# What a nanobody needs to bind a pyridoxamine 5'-phosphate oxidase N-terminal domain-containing protein

The target is a pyridoxamine 5'-phosphate oxidase N-terminal domain-containing protein from unclassified Desulfobacterales.

Target sequence, numbered from 1 along the chain shown: MAKLTQDMKDIMEKTRGYSVATCTKGGIPNVVAMHFVKILSDDEIMMAQIFLKKSFENIQQNPTIAIAVWDYDVKPRKGYQFKGIARIETSGKNYDMAVEMVKAEKPDLTPKSAIVVKITDIFSISPGPNAGKNVEEIE

Starting nanobody, the first reference, also numbered sequentially: QVQLVESGGGLVRTGGSLRLSCAASGSISTLRVMKWYRQAPGLQREWIATILSFGLTSYASSVEGRFTGSRENEETVYLYLNNLEPEDTAVYYCEVIGSEPTGTYWGQGTQVTVSS

Folding the sequences together gives this model.
Amino acid sequence: MAKLTQDMKDIMEKTRGYSVATCTKGGIPNVVAMHFVKILSDDEIMMAQIFLKKSFENIQQNPTIAIAVWDYDVKPRKGYQFKGIARIETSGKNYDMAVEMVKAEKPDLTPKSAIVVKITDIFSISPGPNAGKNVEEIE
Amino acid sequence: QVQLVESGGGLVRTGGSLRLSCAASGSISTLRVMKWYRQAPGLQREWIATILSFGLTSYASSVEGRFTGSRENEETVYLYLNNLEPEDTAVYYCEVIGSEPTGTYWGQGTQVTVSS
């Protein structure tokens, strides 16, 4: 099963933003940058939805999501792609955490939802012999 | 409660083919991702394929080109094992990742034995 390692978590805490890809049911892609992301567990992450019109519409018809994160401050540079299934929460514990996270930095903003991603696969996108491989395939 | 049943394992000669199936039942009513793993004696469990709800499939490099995953419906997936080699001998497991309820579920496994 796919799990976030400490190395992945360190990159996620360090990053200045996440590239988030969604698509329509017919496969028309959309990509946005996101800032407000929180690790919920070894296989779930949460993103606060503040301004995401196309991505939000895509998730409702196709909950498949991909998230890329990079660390350019290390040599060689490291990156991961997280693939998962998104669900939208407009109330409850995860939503309350999204509100708290956003208001701690931007008190005037209230997220419309928490987008919770259940991670299904993780791929290395670091340069080198493991580029593009599922991390569960890498020893 | 969610139940997973793998089937289709057996004894086959080198170069032979098998079709494995994984059927999920119970309360998984939304998007499901189904994954195949295998475990040979004395080795760690190895990821081999991920099958999305649309049927898009990714493969470990060790099986790509020989194994083909497909989705029959939201509850059942297949793994076609072609050009089998003795190194493919393992117990094959299905993992289901669901969004409602959120959770990860495993089957009991099906034995594949490839004889020379």

The structures and the binding outcomes are all computed, judged from interfaces built by a model, and nothing here was measured.

## 1. F54H

The first variant carried the substitution F54H in CDR2, and its predicted binding was unchanged. In the reference, F54 packed against the target's N62, a loop residue. H54 made no steady contact with the target at all. Histidine is smaller and more polar than phenylalanine, so losing that contact is not surprising. That the loss made no difference suggests the ring's contact with N62 contributed little by the model's reckoning. The reference kept F54.

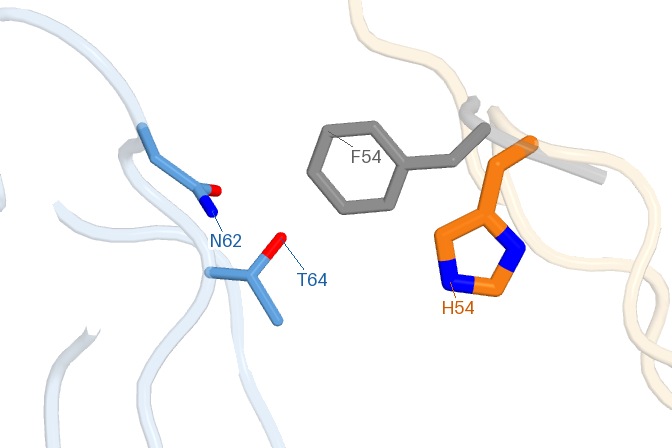
F54H in CDR2, with the old side chain in gray, the new one in orange, and the target's N62 and T64 in blue. Here and below, any dashes link polar atoms that lie close in one sampled model; the text goes by what most predictions agree on, which may be fewer bonds.

## 2. L52Y

Next came L52Y, also in CDR2, and the modelled interface improved. L52 had no steady contact with the target. Y52 formed a hydrogen bond to the target's D121, an acidic strand residue that the binder's K35 and T50 already engaged. The likely reason is simple: tyrosine has a hydroxyl that can hydrogen-bond to an acid, and leucine has nothing comparable. L52Y was carried into the new reference.

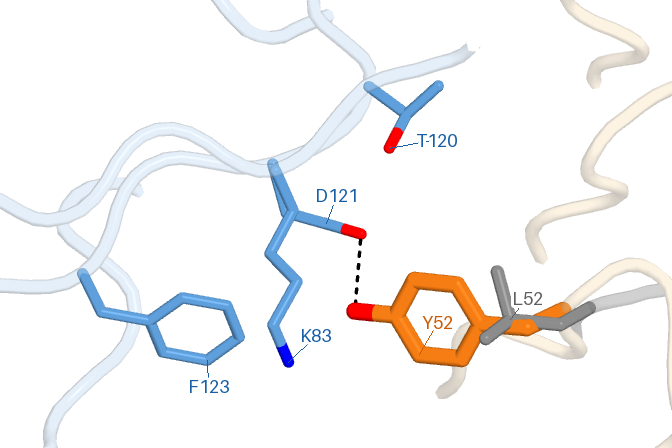
L52Y in CDR2, near the target's K83, T120, D121 and F123.

## 3. S99N and T104V

Two CDR3 substitutions were made together, S99N and T104V, and the pair ranked about level with the reference. S99 had packed on the target's I85. N99 kept that contact and added a hydrogen bond from its side chain to the backbone of A86. At the other position, T104 had packed on M1, while V104 made only slight contact with D43 and K118. A gain at one site may have been cancelled by a loss at the other, but the two were never separated, so neither can be judged alone. Both were dropped.

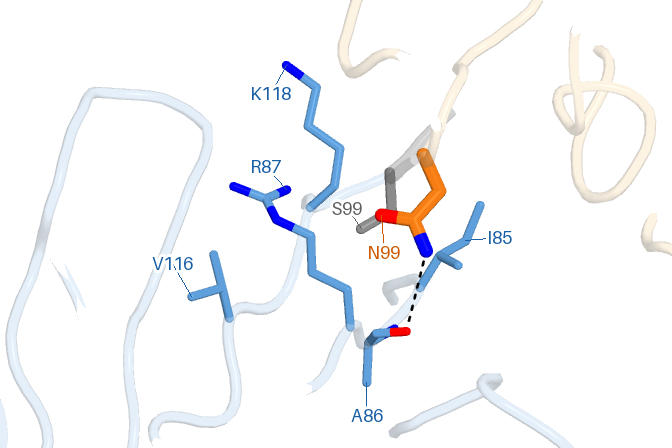
S99N, with the target's I85, A86, R87, V116 and K118 drawn around it.

## 4. L31N

L31N, in CDR1, left the variant far less likely to bind, by the model. L31 sat lightly against the target's I85. With N31 the model no longer placed the binder with any confidence, so there are no new contacts worth reading. Asparagine is polar where leucine is greasy, which probably suits a spot beside isoleucine poorly. Even so, the drop was much larger than the slight contact of L31 would suggest. L31 stayed.

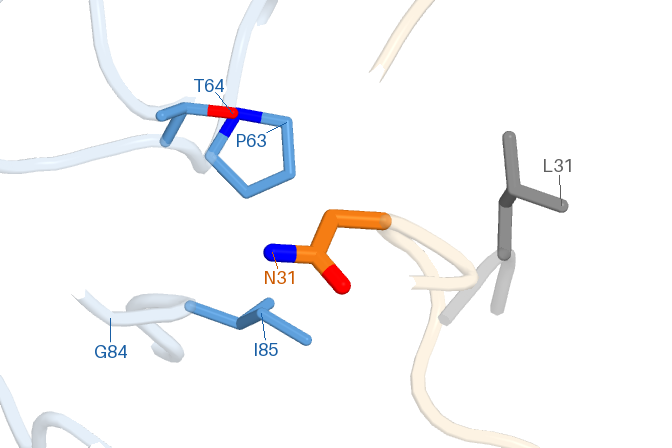
L31N laid onto the earlier design's pose, near the target's P63, T64, G84 and I85.

## 5. S53E

The substitution S53E, in CDR2, left predicted binding unchanged. S53 had only brushed the target's T64, and E53 had no steady contact. Elsewhere, the binder's T104 gained a hydrogen bond to K118, while V33 lost its packing on I85 and F54 its packing on N62. These shifts may have offset one another, though the contacts do not settle it. What can be said is that a negative charge at position 53 found no partner on the target. The reference kept S53.

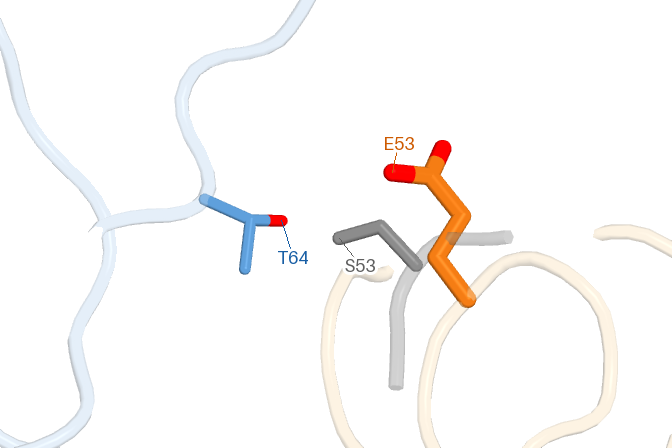
S53E in CDR2, near the target's T64.

## 6. T102I

T102I, in CDR3, ranked worse than the reference. T102 had made a hydrogen bond to the target's E44. I102 packed on R87 and K118 instead, and the neighbouring T104 picked up a hydrogen bond to K118. Isoleucine's side chain cannot hydrogen-bond, so E44 lost its partner and a greasy group was set among charged residues. That is a plausible reason for the decline, and the new contacts evidently did not make up for it. T102 was retained.

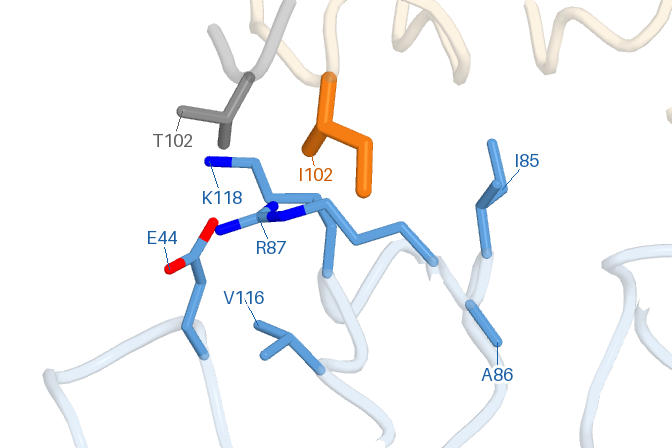
T102I in CDR3, near the target's E44, I85, A86, R87, V116 and K118.

## 7. S53V

Position 53 was changed again, this time by S53V, and predicted binding was improved. Where S53 had grazed only T64, V53 lightly touched P63, T64 and I85. None of these is a strong contact, but valine offers more nonpolar surface than serine, which probably suits proline and isoleucine. Glutamate at the same position had touched nothing steadily and brought no gain, which fits that reading. S53V joined L52Y in the reference.

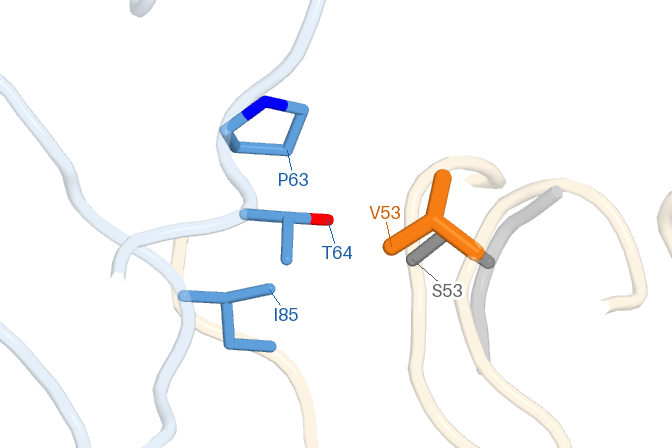
S53V in CDR2, near the target's P63, T64 and I85.

## 8. S58D

With S58D, at the far end of CDR2, the modelled interface improved by a large margin. S58 had no steady contact with the target, and D58 came into light contact with K83 and F123. An acidic side chain near a lysine should be favorable by charge, although no salt bridge was modelled.

Other contacts moved too. S99 gained a side-chain hydrogen bond to the backbone of I85, and T102 exchanged a hydrogen bond to R87 for one to K118. Y52 lost its hydrogen bond to D121. The light touch of D58 hardly accounts for so large a gain, so part of it remains unexplained. S58D was carried forward.

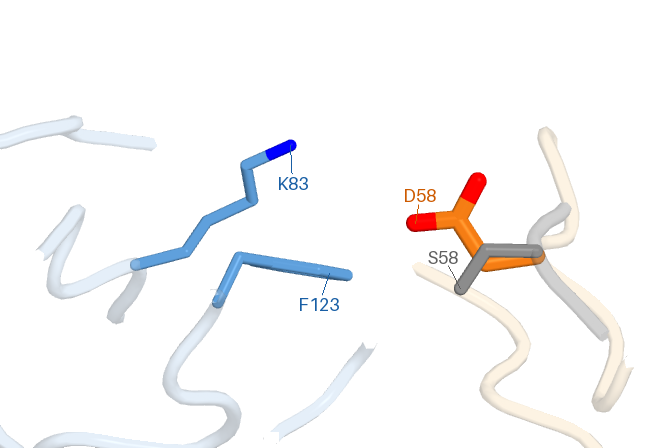
S58D in CDR2, near the target's K83 and F123.

## 9. I97N and G103R

This variant combined two CDR3 substitutions, I97N and G103R, and it ranked far worse. I97 had packed on the target's K118 and T120, and G103 had made slight contact with K118. After the change the model gave no trustworthy placement for the binder, so the new side chains cannot be assigned contacts. Either change could plausibly hurt: asparagine gives up the nonpolar surface of isoleucine, and arginine brings a positive charge close to a lysine. This variant alone cannot apportion the blame. Neither substitution was kept.

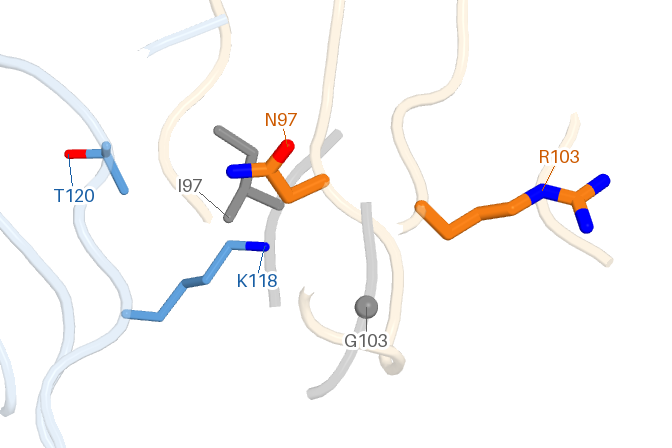
I97N and G103R in CDR3, near the target's K118 and T120.

## 10. R32N

R32N, in CDR1, made the variant less likely to bind, by the model. Both R32 and N32 touched the target's I85 only lightly, so the direct contact hardly changed. The one recorded loss was elsewhere, where T102 gave up its hydrogen bond to K118. That may explain some of the decline, but the contacts do not show why removing an arginine here should matter. R32 stayed in the reference.

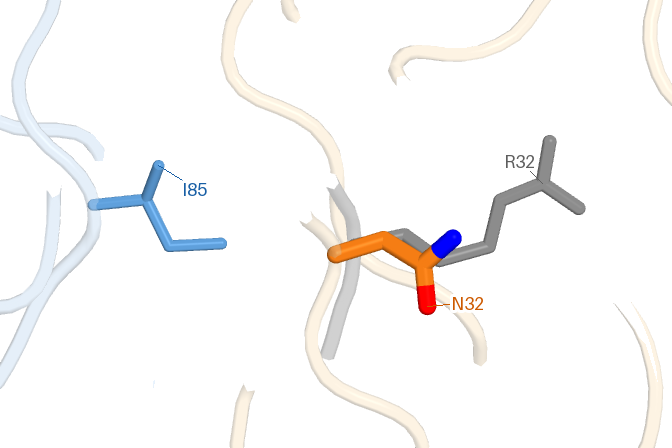
R32N in CDR1, near the target's I85.

## 11. T57V

The substitution T57V, in CDR2, made no difference to predicted binding. Neither T57 nor V57 had a steady contact with the target, and no other contact was seen to shift. Threonine and valine are close in size, so a swap away from the interface would be expected to do little. T57 remained.

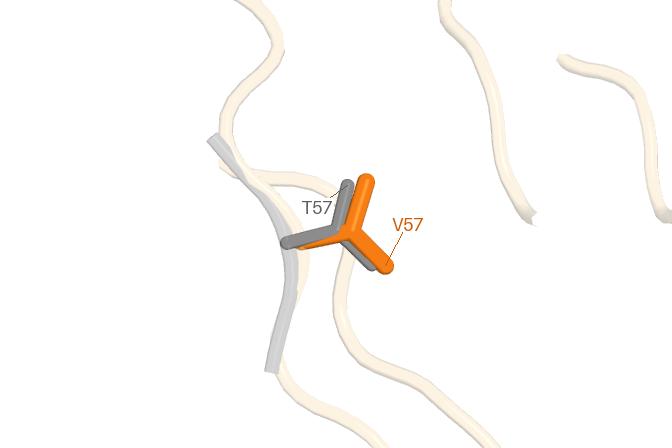
T57V in CDR2, where no target residue is close enough to be drawn.

## 12. T102N and T104R

Two CDR3 substitutions, T102N and T104R, were introduced together, and the variant ranked better than the reference. T102 had hydrogen bonds to the target's E44 and K118 and packed on R87; N102 kept only a slight contact with K118. T104 had packed on M1. R104 held that contact, packed on D43 and formed a salt bridge with it, and made a side-chain hydrogen bond to the backbone of I119.

Around them, the backbones of G98 and E100 each gained a hydrogen bond to K118, and P101 packed on R87. In exchange, E95 lost its contact with M1, E100 its packing on R87, and S99 its hydrogen bond to I85. The new pairing of opposite charges at D43 is the likeliest source of the gain, but the two substitutions were not tested apart. Both entered the reference.

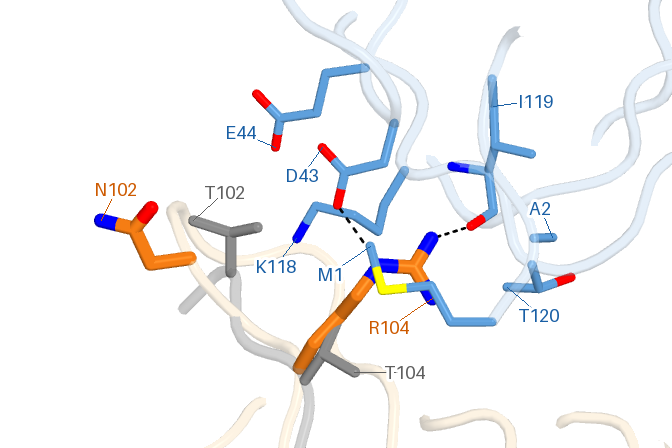
T104R and T102N in CDR3, near the target's M1, A2, D43, E44, K118, I119 and T120.

## 13. V33T

V33T, in CDR1, caused the modelled interface to deteriorate. V33 and T33 both packed on the target's T120, so the direct contact survived. V53 gained packing on I85, while A60 lost its contact with E137 and the backbone of G98 lost its hydrogen bond to K118. The two side chains are similar in size, so the added hydroxyl, which is costly to bury without a partner, may be what counted. V33 was kept.

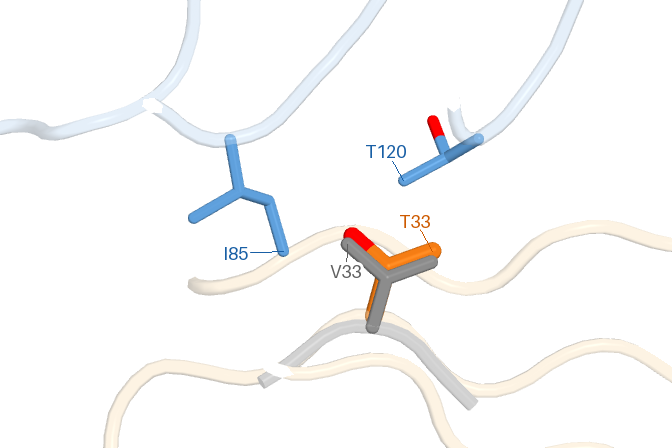
V33T in CDR1, near the target's I85 and T120.

## 14. T57V, in the newer reference

T57V was tried a second time, now alongside T102N and T104R, and again predicted binding was unchanged. As before, neither side chain had a steady contact with the target. The repeat supports the earlier inference that this position lies outside the working interface. T57 stayed.

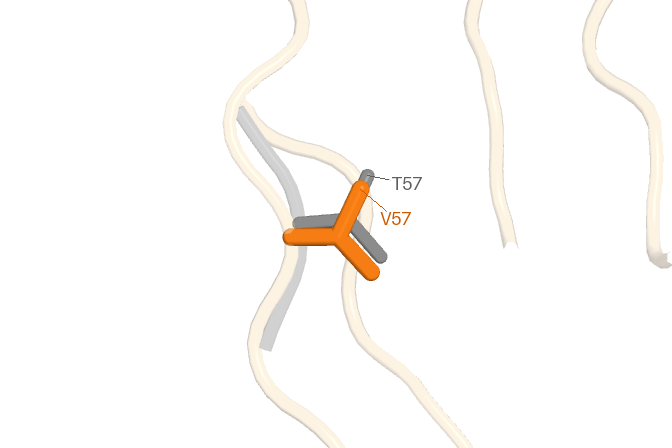
T57V in the newer reference, again with no target residue close enough to be drawn.

## 15. I97T

The last variant carried I97T alone, in CDR3, and ranked far worse. T97 still packed on K118 and T120, as I97 had. Around it, the backbones of G98 and E100 lost their hydrogen bonds to K118, P101 gained one there, and S99 no longer packed on I85. Threonine is smaller and more polar than isoleucine, so a weaker nonpolar anchor is a reasonable inference. It also shows that a change at position 97 can by itself do great predicted harm, though G103R remains untested alone. I97 was retained.

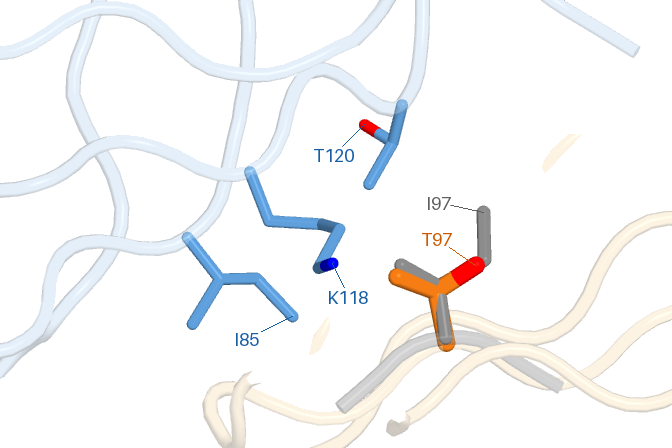
I97T in CDR3, near the target's I85, K118 and T120.

## The final design

The best design overall was therefore the reference set by T102N and T104R, which carries L52Y, S53V, S58D, T102N and T104R. It ranked far better than the starting nanobody, by the model. In its final pose Y52 packed on K83 and no longer bonded to D121.

Final sequence: QVQLVESGGGLVRTGGSLRLSCAASGSISTLRVMKWYRQAPGLQREWIATIYVFGLTDYASSVEGRFTGSRENEETVYLYLNNLEPEDTAVYYCEVIGSEPNGRYWGQGTQVTVSS

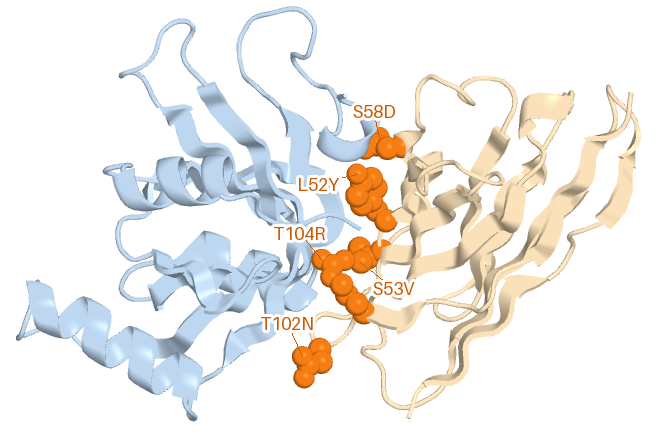
The whole final complex, with the target in pale blue, the binder in pale orange, and the side chains that differ from the start as orange spheres.

## What this target wants from a binder

The predictions favor a nonpolar core flanked by matched charges. Positions 31, 33 and 97 of the binder should stay greasy, facing the target's P63, I85, K118 and T120: L31N and I97T were heavily penalized, and V33T plainly so. Position 53 favors a small nonpolar side chain over serine, while glutamate there gained nothing.

At the charged edges, the predictions favor tyrosine at 52, aspartate at 58 near K83, and probably arginine at 104 against D43, with the caveat that T104R was only seen together with T102N. Position 102 disfavors isoleucine, but whether asparagine helps there is unknown. R32 is best left alone, for reasons the contacts do not reveal. K35, which pairs with D121 and E136, and T50, W47 and S61, which meet D121, N134, E136 and E137, held their contacts in the final design but were never varied, so their importance is only inferred.

Positions 54 and 57 tolerated the substitutions tried and look like places to adjust other properties. The main thing to avoid is putting polar side chains into the nonpolar core.